The binder, an antibody Fv, covers a leucine-rich helical patch and its neighboring loops on a MerR family DNA-binding transcriptional regulator from Succinivibrionaceae. All structures and binding effects described here come from computation, and none is measured.

Target, possibly a single domain: MNKIISIGQAAKLLGVHVQTIRNWEKSGKLKPDSISPGGTRRYNLEHILQLSGKEIPVQSDNRYTVA

Starting design: VH: QVQLQESGPGLVKPSETLSLTCTVSGGSVDDDGSNWGWIRQPPGKGLEWIGSIILLRYTFYNPSLKSRVTISVDTSKNQFSLKMNSMTAADTAVYYCARIGRRPIPDTGRIVLGLFDYWGQGTLVTVSS VL: QSALTQPPSVSGAPGQRVAISCTGSSANIGPGYNVHWYQQLPRTAPKLLIYGNKYRPSGVPDRFSGSQSGTSASLVITGLQPEDEADYFCQSVGRGPLLLVFGTGTKVTVL

Predicted structure:
């Protein structure tokens, strides 16, 4: 599937820092679609866009920068 | 402030290819988080999504039009474009370019994508023999 | 792929309340999905009116409100004004082959 994006591309699309996406993974609010043996996160672009049809949950402490 | 302007021919012959360009000003076509779309509206009728380009390269098209549509970006000219092959009278419409934006949800820290927050003025394309 | 369903028209006298429904399916207007609304004044481009079901961009009067329940969304205009006479479209991001989908549109007439 040629619509797989990196954590950096996901951050760019969502307008957040990469660390925000890592924090979401730790809290269970957003998971990558796959993780390579070397730890590289992979995201399906359609799933990110479909999540944007839903509210993207964030941490309650409001540490995120939103553009 | 981002502004969008469609340009291209107002008249296209049946079976020919429509070529439209959207010029972005007050911002850059490659600004972070900016994604771009084309929408059309036949006279007196509703809005129909044609397609979008996401992250400057990933294209999504309306399934009913997919075989005839191409969307591309030219960052050196600060433009994105629509090509639609095999035009017929049914394709007569006002064509809009638009930015697909993202918005924070107040007081929640949540983000919404996939809305059209800036639109061009529209350009009428008539398909006539 | 079908559009989201809206009534073709609604009308009201100045000062009255009108509501516009937008009906889809669990693939595009389910719980947790966001619906956006656009106002199109005569001979103009559409303009974002409501995003994320109920939030108003700067400059949109608070007499416009939105909500979502089940597979339907609603736009409500209270204190209807003559300048509200326009076409209104809902829009969502769907799951499946039709990623972005508009409603069929509703003409609001001010009597």
């Amino acid at each position: 599937m040629n619509k797989i994006i990196s954590i950096g591309q996901a951050a760019k699309l969502l307008g957040v820092h990469v660390q925000t996406i890592r924090n979401w993974e730790k809290s269970g609010k957003l998971k990558p679609d796959s993780i390579s043996p070397g730890g590289t996160r992979r995201y399906n672009l359609e799933h990110i866009l479909q999540l944007s049809g839903k509210e993207i949950p964030v941490q309650s402490d409001n540490r995120y920068t939103v553009a | 402030q981002v502004q969008l302007q469609e340009s291209g021919p107002g008249l296209v012959k049946p079976s020919e290819t429509l070529s439209l360009t959207c010029t972005v000003s007050g911002g850059s076509v490659d600004d972070d988080g900016s994604n771009w779309g084309w929408i059309r509206q036949p006279p007196g009728k509703g809005l129909e999504w044609i397609g979008s380009i996401i992250l400057l390269r990933y294209t999504f098209y309306n399934p009913s039009l997919k075989s005839r549509v191409t969307i591309s970006v030219d960052t050196s000219k600060n433009q994105f474009s629509l090509k639609m092959n095999s035009m017929t009278a049914a394709d007569t419409a006002v064509y809009y370019c638009a930015r697909i934006g993202r918005r924070p949800i107040p007081d929640t820290g949540r983000i919404v994508l996939g809305l059209f927050d800036y639109w061009g003025q529209g350009t009428l394309v008539t398909v006539s023999s | 792929q079908s559009a989201l369903t809206q009534p073709p028209s609604v009308s009201g006298a100045p000062g009255q309340r009108v509501a516009i429904s937008c009906t889809g399916s669990s693939a595009n207007i389910g719980p947790g999905y966001n619906v956006h609304w656009y106002q199109q004044l005569p001979r103009t481009a559409p303009k974002l009116l409501i995003y994320g079901n109920k939030y108003r961009p700067s400059g949109v009067p608070d007499r416009f409100s939105g909500s979502q329940s089940g597979t339907s969304a609603s736009l409500v205009i209270t204190g209807l004004q003559p300048e509200d006479e326009a076409d209104y479209f809902c829009q969502s991001v769907g799951r499946g082959p039709l990623l972005l989908v508009f409603g069929t549109g509703t003409k609001v007439t001010v009597l």

H: and L: mark the binder's heavy and light chains, each numbered sequentially. Residues without a prefix belong to the target.

## Mutant 1

The substitutions are H:G33→D, H:L55→I and H:G114→N. H:L55 in CDR-H2 rests on I5, K12 and L13, H:G33 grazes K12 and L13, and H:G114 has no steady contact. Predicted binding is much weaker than for the starting design, and no reliable pose emerges. Replacing glycines may strain the loops, but the cause cannot be singled out.

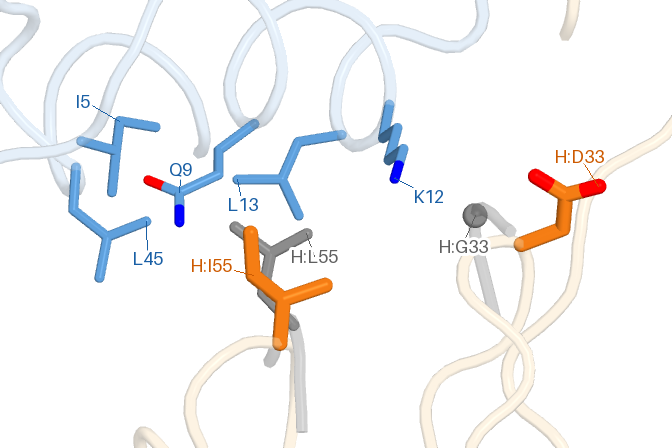
H:L55→I and H:G33→D near I5, K12 and L13, with old side chains in gray, new ones in orange and target residues in blue. Dashes in these pictures mark polar contacts in a single prediction; the discussion ignores those that don't recur across predictions.

## Mutant 2

This mutant combines H:L113→F, L:G32→V and L:N34→F. H:L113 in CDR-H3 touches L13, L14 and S52. In CDR-L1, L:G32 brushes G53–E55 and L:N34 hydrogen-bonds to the G53 backbone. Computed binding goes down. H:F113 trades L14 for L49, L:V32 remains peripheral, and L:F34 loses the hydrogen bonds to G53, which may account for part of the drop.

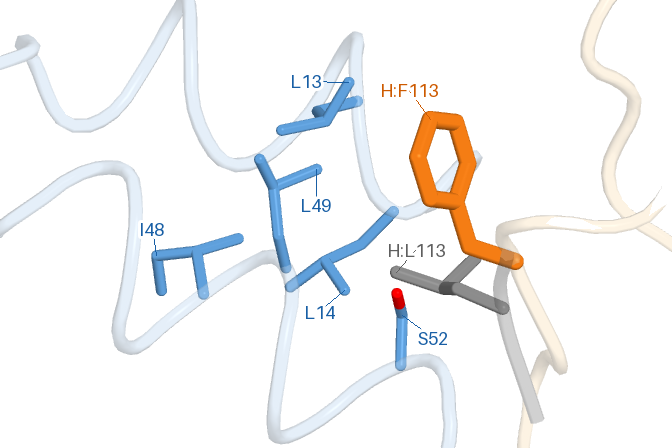
H:L113→F beside L13, L14, L49 and S52.

## Mutant 3

H:L55→W comes with H:R102→K and H:I111→R. H:L55 covers I5, K12 and L13, while in CDR-H3, H:R102 bonds to the K12 and L13 backbone and H:I111 touches L14. The predicted effect is strongly negative, with no trustworthy pose. Extra bulk or charge against the leucines is a possible cause.

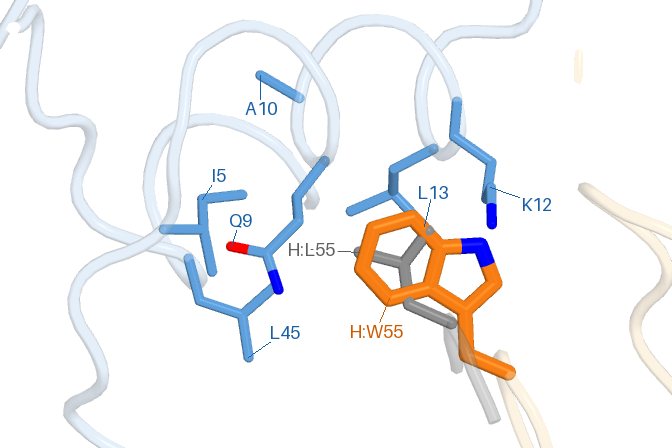
H:L55→W near I5, K12 and L13.

## Mutant 4

H:R110→S shortens a CDR-H3 residue that leans on I56. The change is predicted to stabilize the complex, and this becomes the best design so far. The serine only skims K29 and G53, and H:R102 loses its bond to L13, so the contacts do not explain the gain. Removing a positive charge near a lysine-rich surface may help.

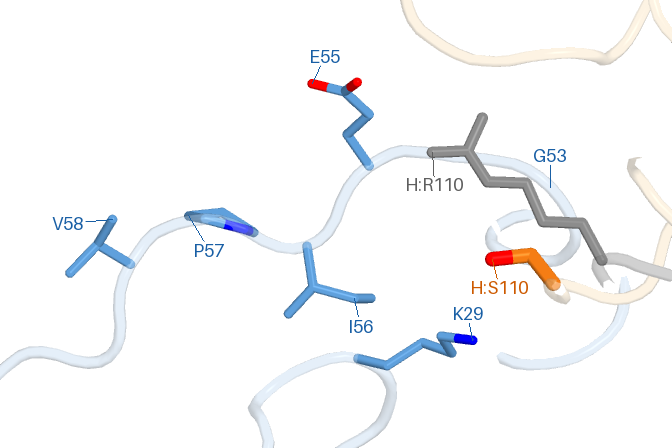
H:R110→S with K29, G53 and I56.

## Mutant 5

H:L113→H replaces a leucine that now contacts L13, L14, L49 and S52, with a backbone hydrogen bond to S52. Computed binding falls sharply. Histidine bonds to the L14 backbone but gives up L13, L49 and the S52 bond. In this setting, the polar contact apparently does not repay the lost hydrophobic packing.

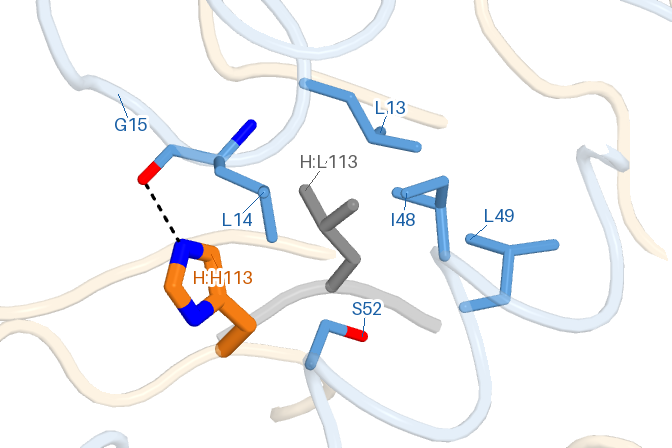
H:L113→H among L13, L14, L49 and S52.

## Mutant 6

Here H:L113→H is joined by H:P104→F in CDR-H3 and L:G96→S in CDR-L3. H:L113 sits among the target's leucines, while the other two have no steady contact. Predicted binding is stronger, and all three substitutions are carried forward in the best design so far.

The pose shifts. H:F104 reaches V66, H:H113 bonds to the L14 backbone and also touches I56, and H:T108 bonds to E55. L:S96 stays off the target. Since histidine alone is predicted to be damaging, its value probably depends on the accompanying changes and the new pose.

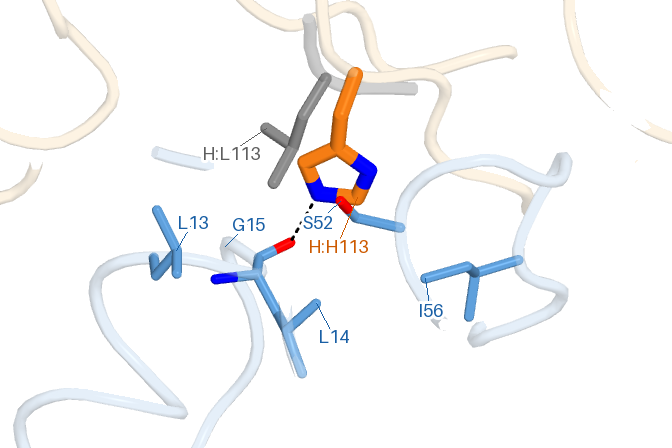
H:L113→H near L14, S52 and I56, with the old binder laid onto the new pose.

## Mutant 7

L:Y33→W enlarges a CDR-L1 ring lying against G53 and K54. The substitution is predicted to be tolerated, without a clear gain, and is not kept. Tryptophan preserves those contacts and adds Q50, suggesting that either ring can cover this spot.

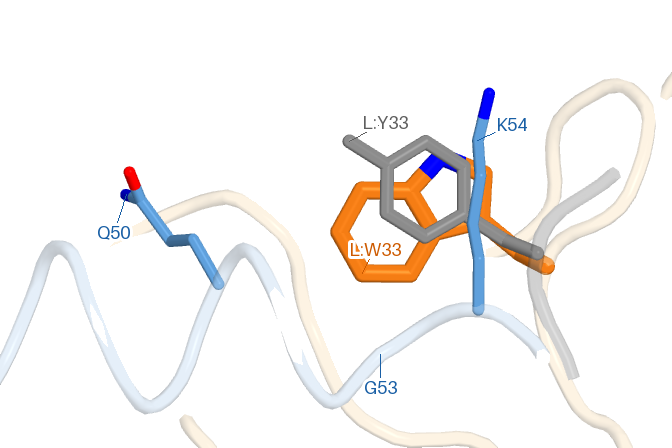
L:Y33→W beside Q50, G53 and K54.

## Mutant 8

H:F104→P restores proline where phenylalanine touches V66. This is predicted to destabilize the complex greatly. Proline has no steady contact, and the bonds from H:R102 to L13, H:T108 to E55 and H:G109 to Q59 disappear. The single reversal shows that H:F104 matters in this design, probably by both covering V66 and allowing a suitable loop shape.

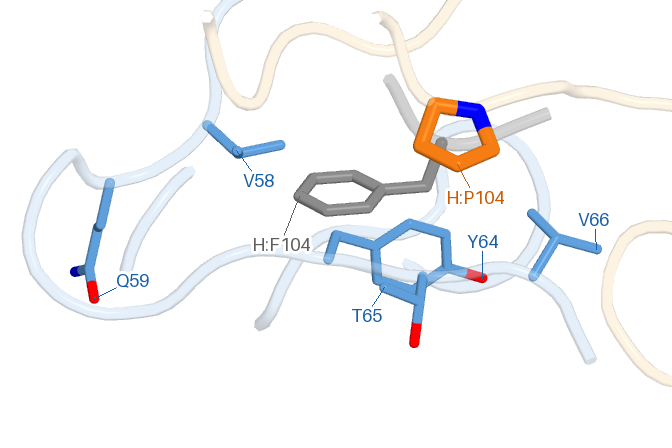
H:F104→P near V58, Q59 and V66.

## Mutant 9

The changes are H:F60→A, H:F104→I and H:G109→Y. H:F60 in CDR-H2 spans K3, L45, E46 and L49, H:F104 meets V66, and H:G109 pairs with the V58 and Q59 backbone. The predicted effect is heavily negative. H:I104 still reaches V66 and H:Y109 holds V58 without Q59, but H:A60 loses the target altogether. Removing that broad aromatic contact is a likely contributor.

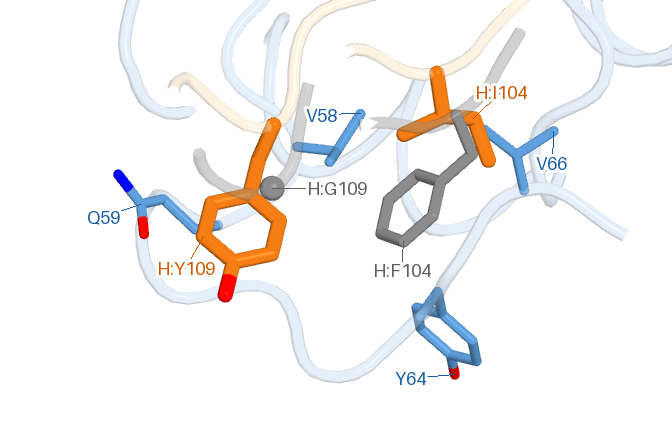
H:G109→Y and H:F104→I with V58, Q59 and V66.

## Mutant 10

This one carries H:R102→K, H:S110→A and L:Y55→R. H:R102 bonds to the K12 and L13 backbone, while H:S110 and L:Y55 of CDR-L2 now hydrogen-bond to E55. Predicted binding is far weaker. Lysine keeps the bond to K12 but not L13. Alanine has no hydroxyl to offer E55, and L:R55 hardly reaches it despite the opposite charge. The combined loss of hydrogen bonds probably matters.

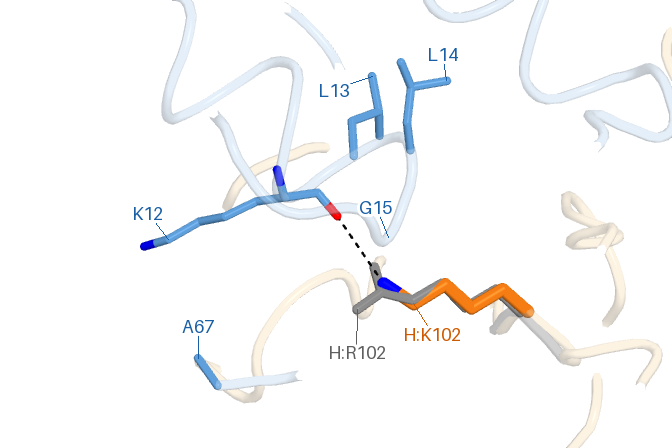
H:R102→K beside K12, L13 and G15.

## Mutant 11

H:Y58→F, H:R102→P and H:I111→L are made together. H:Y58 in CDR-H2 covers K3, I5 and L45, and H:R102 holds the K12 and L13 backbone. H:I111 touches G15 and V58 and pairs with the I56 backbone. Computed binding decreases. H:F58 keeps its partners, and H:L111 keeps I56 and V58 while swapping G15 for Y64. H:P102, which cannot donate hydrogen bonds, loses contact and is the likeliest cause.

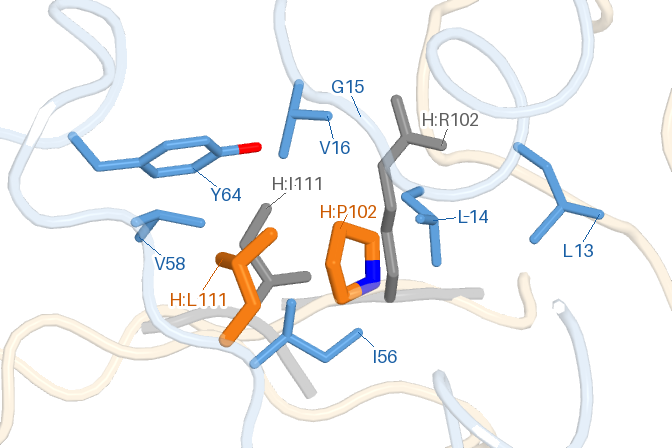
H:I111→L and H:R102→P near L13, G15, I56, V58 and Y64.

## Mutant 12

H:H113→D replaces the histidine that bonds to the L14 backbone and lies against L14, S52 and I56. It is predicted to be severely damaging, leaving no dependable pose. Aspartate would likely bury a charge among nonpolar side chains, and it cannot donate to a backbone carbonyl.

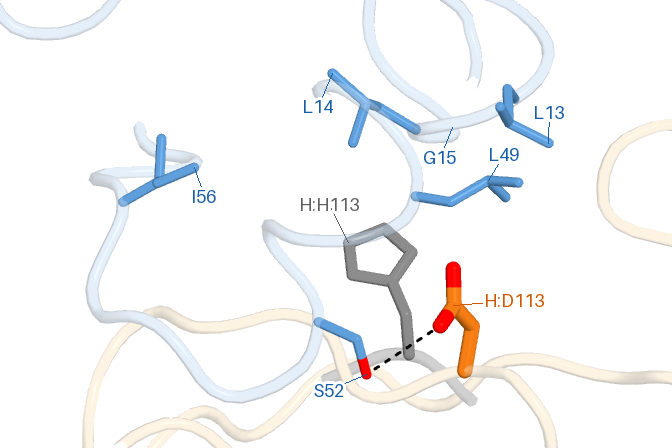
H:H113→D among L14, S52 and I56.

## Mutant 13

The substitutions are H:D32→E, H:S110→Y and L:Y33→D. H:D32 in CDR-H1 forms a salt bridge with K12, H:S110 bonds to E55, and L:Y33 covers G53 and K54. Computed binding drops steeply. H:E32 touches K12 without the bridge, H:Y110 spreads over E55–P57 without the hydrogen bond, and L:D33 makes no steady contact. Matching a charge or adding bulk seems a poor replacement for well-placed contacts.

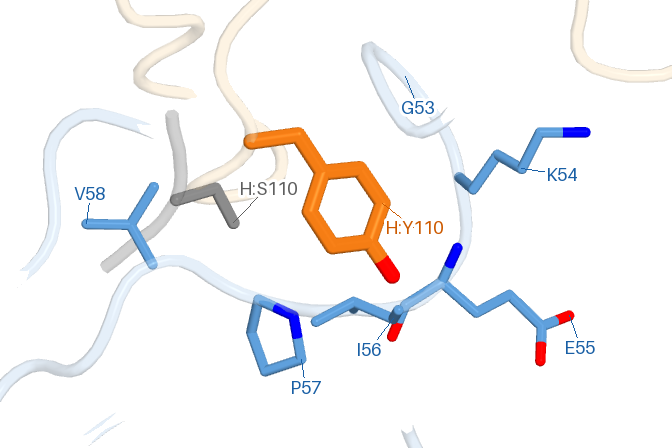
H:S110→Y along E55, I56 and P57.

## Mutant 14

L:L98→I alters a CDR-L3 leucine resting on E46 and L49. The predicted effect is neutral, and leucine stays. Isoleucine retains both partners and adds Q50, so the branching of the side chain seems unimportant here.

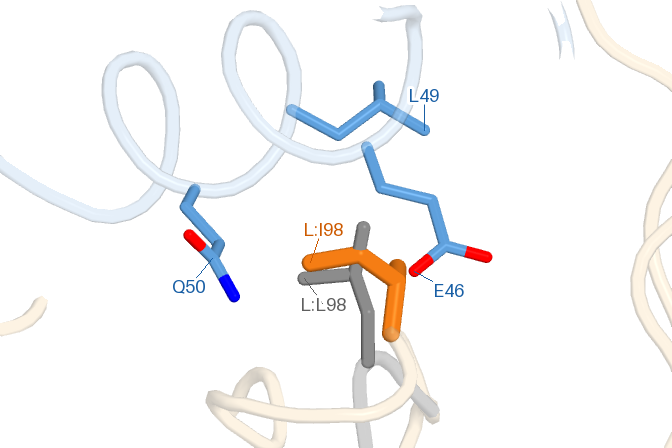
L:L98→I next to E46, L49 and Q50.

## Mutant 15

H:N35→P changes a CDR-H1 residue that just grazes L13. Predicted binding is essentially unchanged, and the substitution is not adopted. Proline settles against L13 as H:L55 leaves it, and the K12 salt bridge passes from H:D32 to H:D30. These exchanges may cancel out.

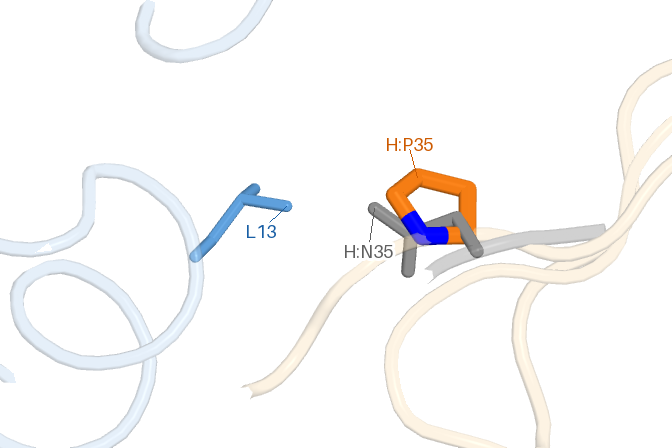
H:N35→P beside L13.

## Mutant 16

H:Y58→W accompanies L:N34→H and L:Y55→F. H:Y58 lies on K3, I5 and L45, L:N34 bonds to the G53 backbone, and L:Y55 bonds to E55. The set is predicted to destabilize the complex considerably. H:W58 loses I5, L:H34 moves to the E55 backbone, and L:F55, lacking a hydroxyl, loses contact. Any of these could contribute.

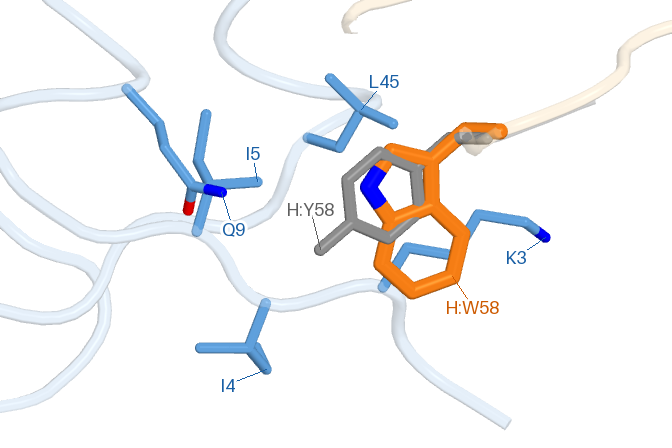
H:Y58→W with K3, I5 and L45.

## Mutant 17

H:G109→R adds a side chain where glycine pairs with the V58 and Q59 backbone. Computed binding holds about level, and glycine is retained. Arginine keeps the bond to V58 and lies against Q59 instead of bonding to it, suggesting there is room for a long side chain.

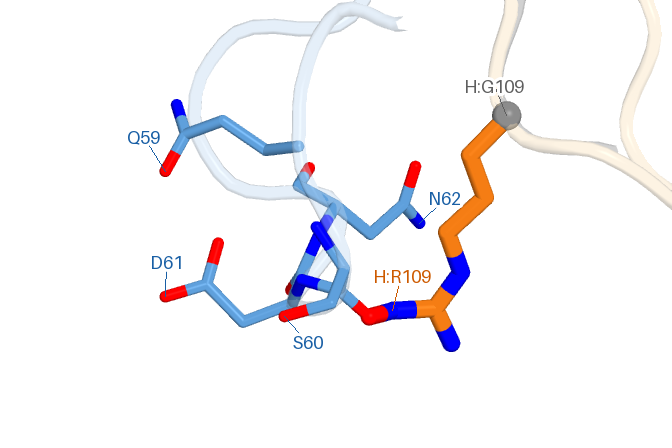
H:G109→R near Q59, S60 and D61.

## What the target wants

The best design overall is mutant 6, carrying H:P104→F, H:R110→S, H:L113→H and L:G96→S. Its modelled interface is confident, and predicted binding is much stronger than at the start.

Final design: VH: QVQLQESGPGLVKPSETLSLTCTVSGGSVDDDGSNWGWIRQPPGKGLEWIGSIILLRYTFYNPSLKSRVTISVDTSKNQFSLKMNSMTAADTAVYYCARIGRRFIPDTGSIVHGLFDYWGQGTLVTVSS VL: QSALTQPPSVSGAPGQRVAISCTGSSANIGPGYNVHWYQQLPRTAPKLLIYGNKYRPSGVPDRFSGSQSGTSASLVITGLQPEDEADYFCQSVGRSPLLLVFGTGTKVTVL

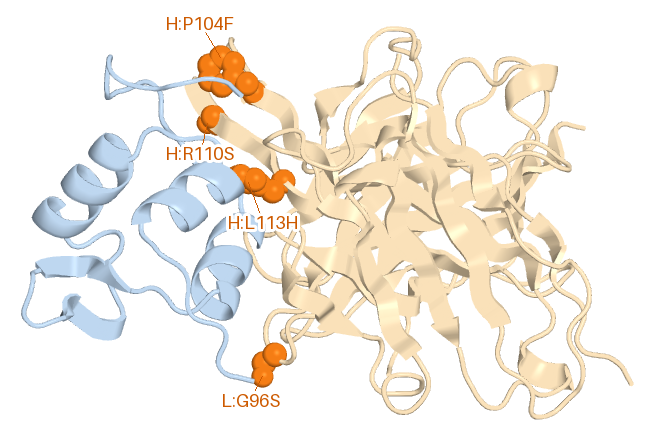
The whole final complex, with the target in pale blue, the binder in pale orange and the side chains that differ from the start as orange spheres.

The predictions favor hydrophobic and aromatic cover over I5, L13, L45 and L49, supplied by H:I54, H:L55, H:Y58, H:F60 and L:L98. In CDR-H3 they favor phenylalanine at H:104 against V66, serine at H:110, and backbone pairing from H:G109 and H:I111 to the I56–Q59 stretch. Histidine suits H:113 only alongside the other substitutions of mutant 6, and the contribution of L:S96 is unresolved.

They also favor keeping the polar contacts: H:R102 with the K12 and L13 backbone, H:D32 with K12, L:N34 with G53, and the hydroxyls of H:S110 and L:Y55 with E55. Much of this evidence, like that for CDR-H2, comes from combined substitutions and is less certain for any one position.

Tryptophan at L:33, isoleucine at L:98, proline at H:35 and arginine at H:109 are each predicted to be tolerated without benefit. The clearest things to avoid are aspartate at H:113 and a return to proline at H:104, followed by removing the H:F60 ring or the hydrogen-bond donors facing the target's backbone and E55.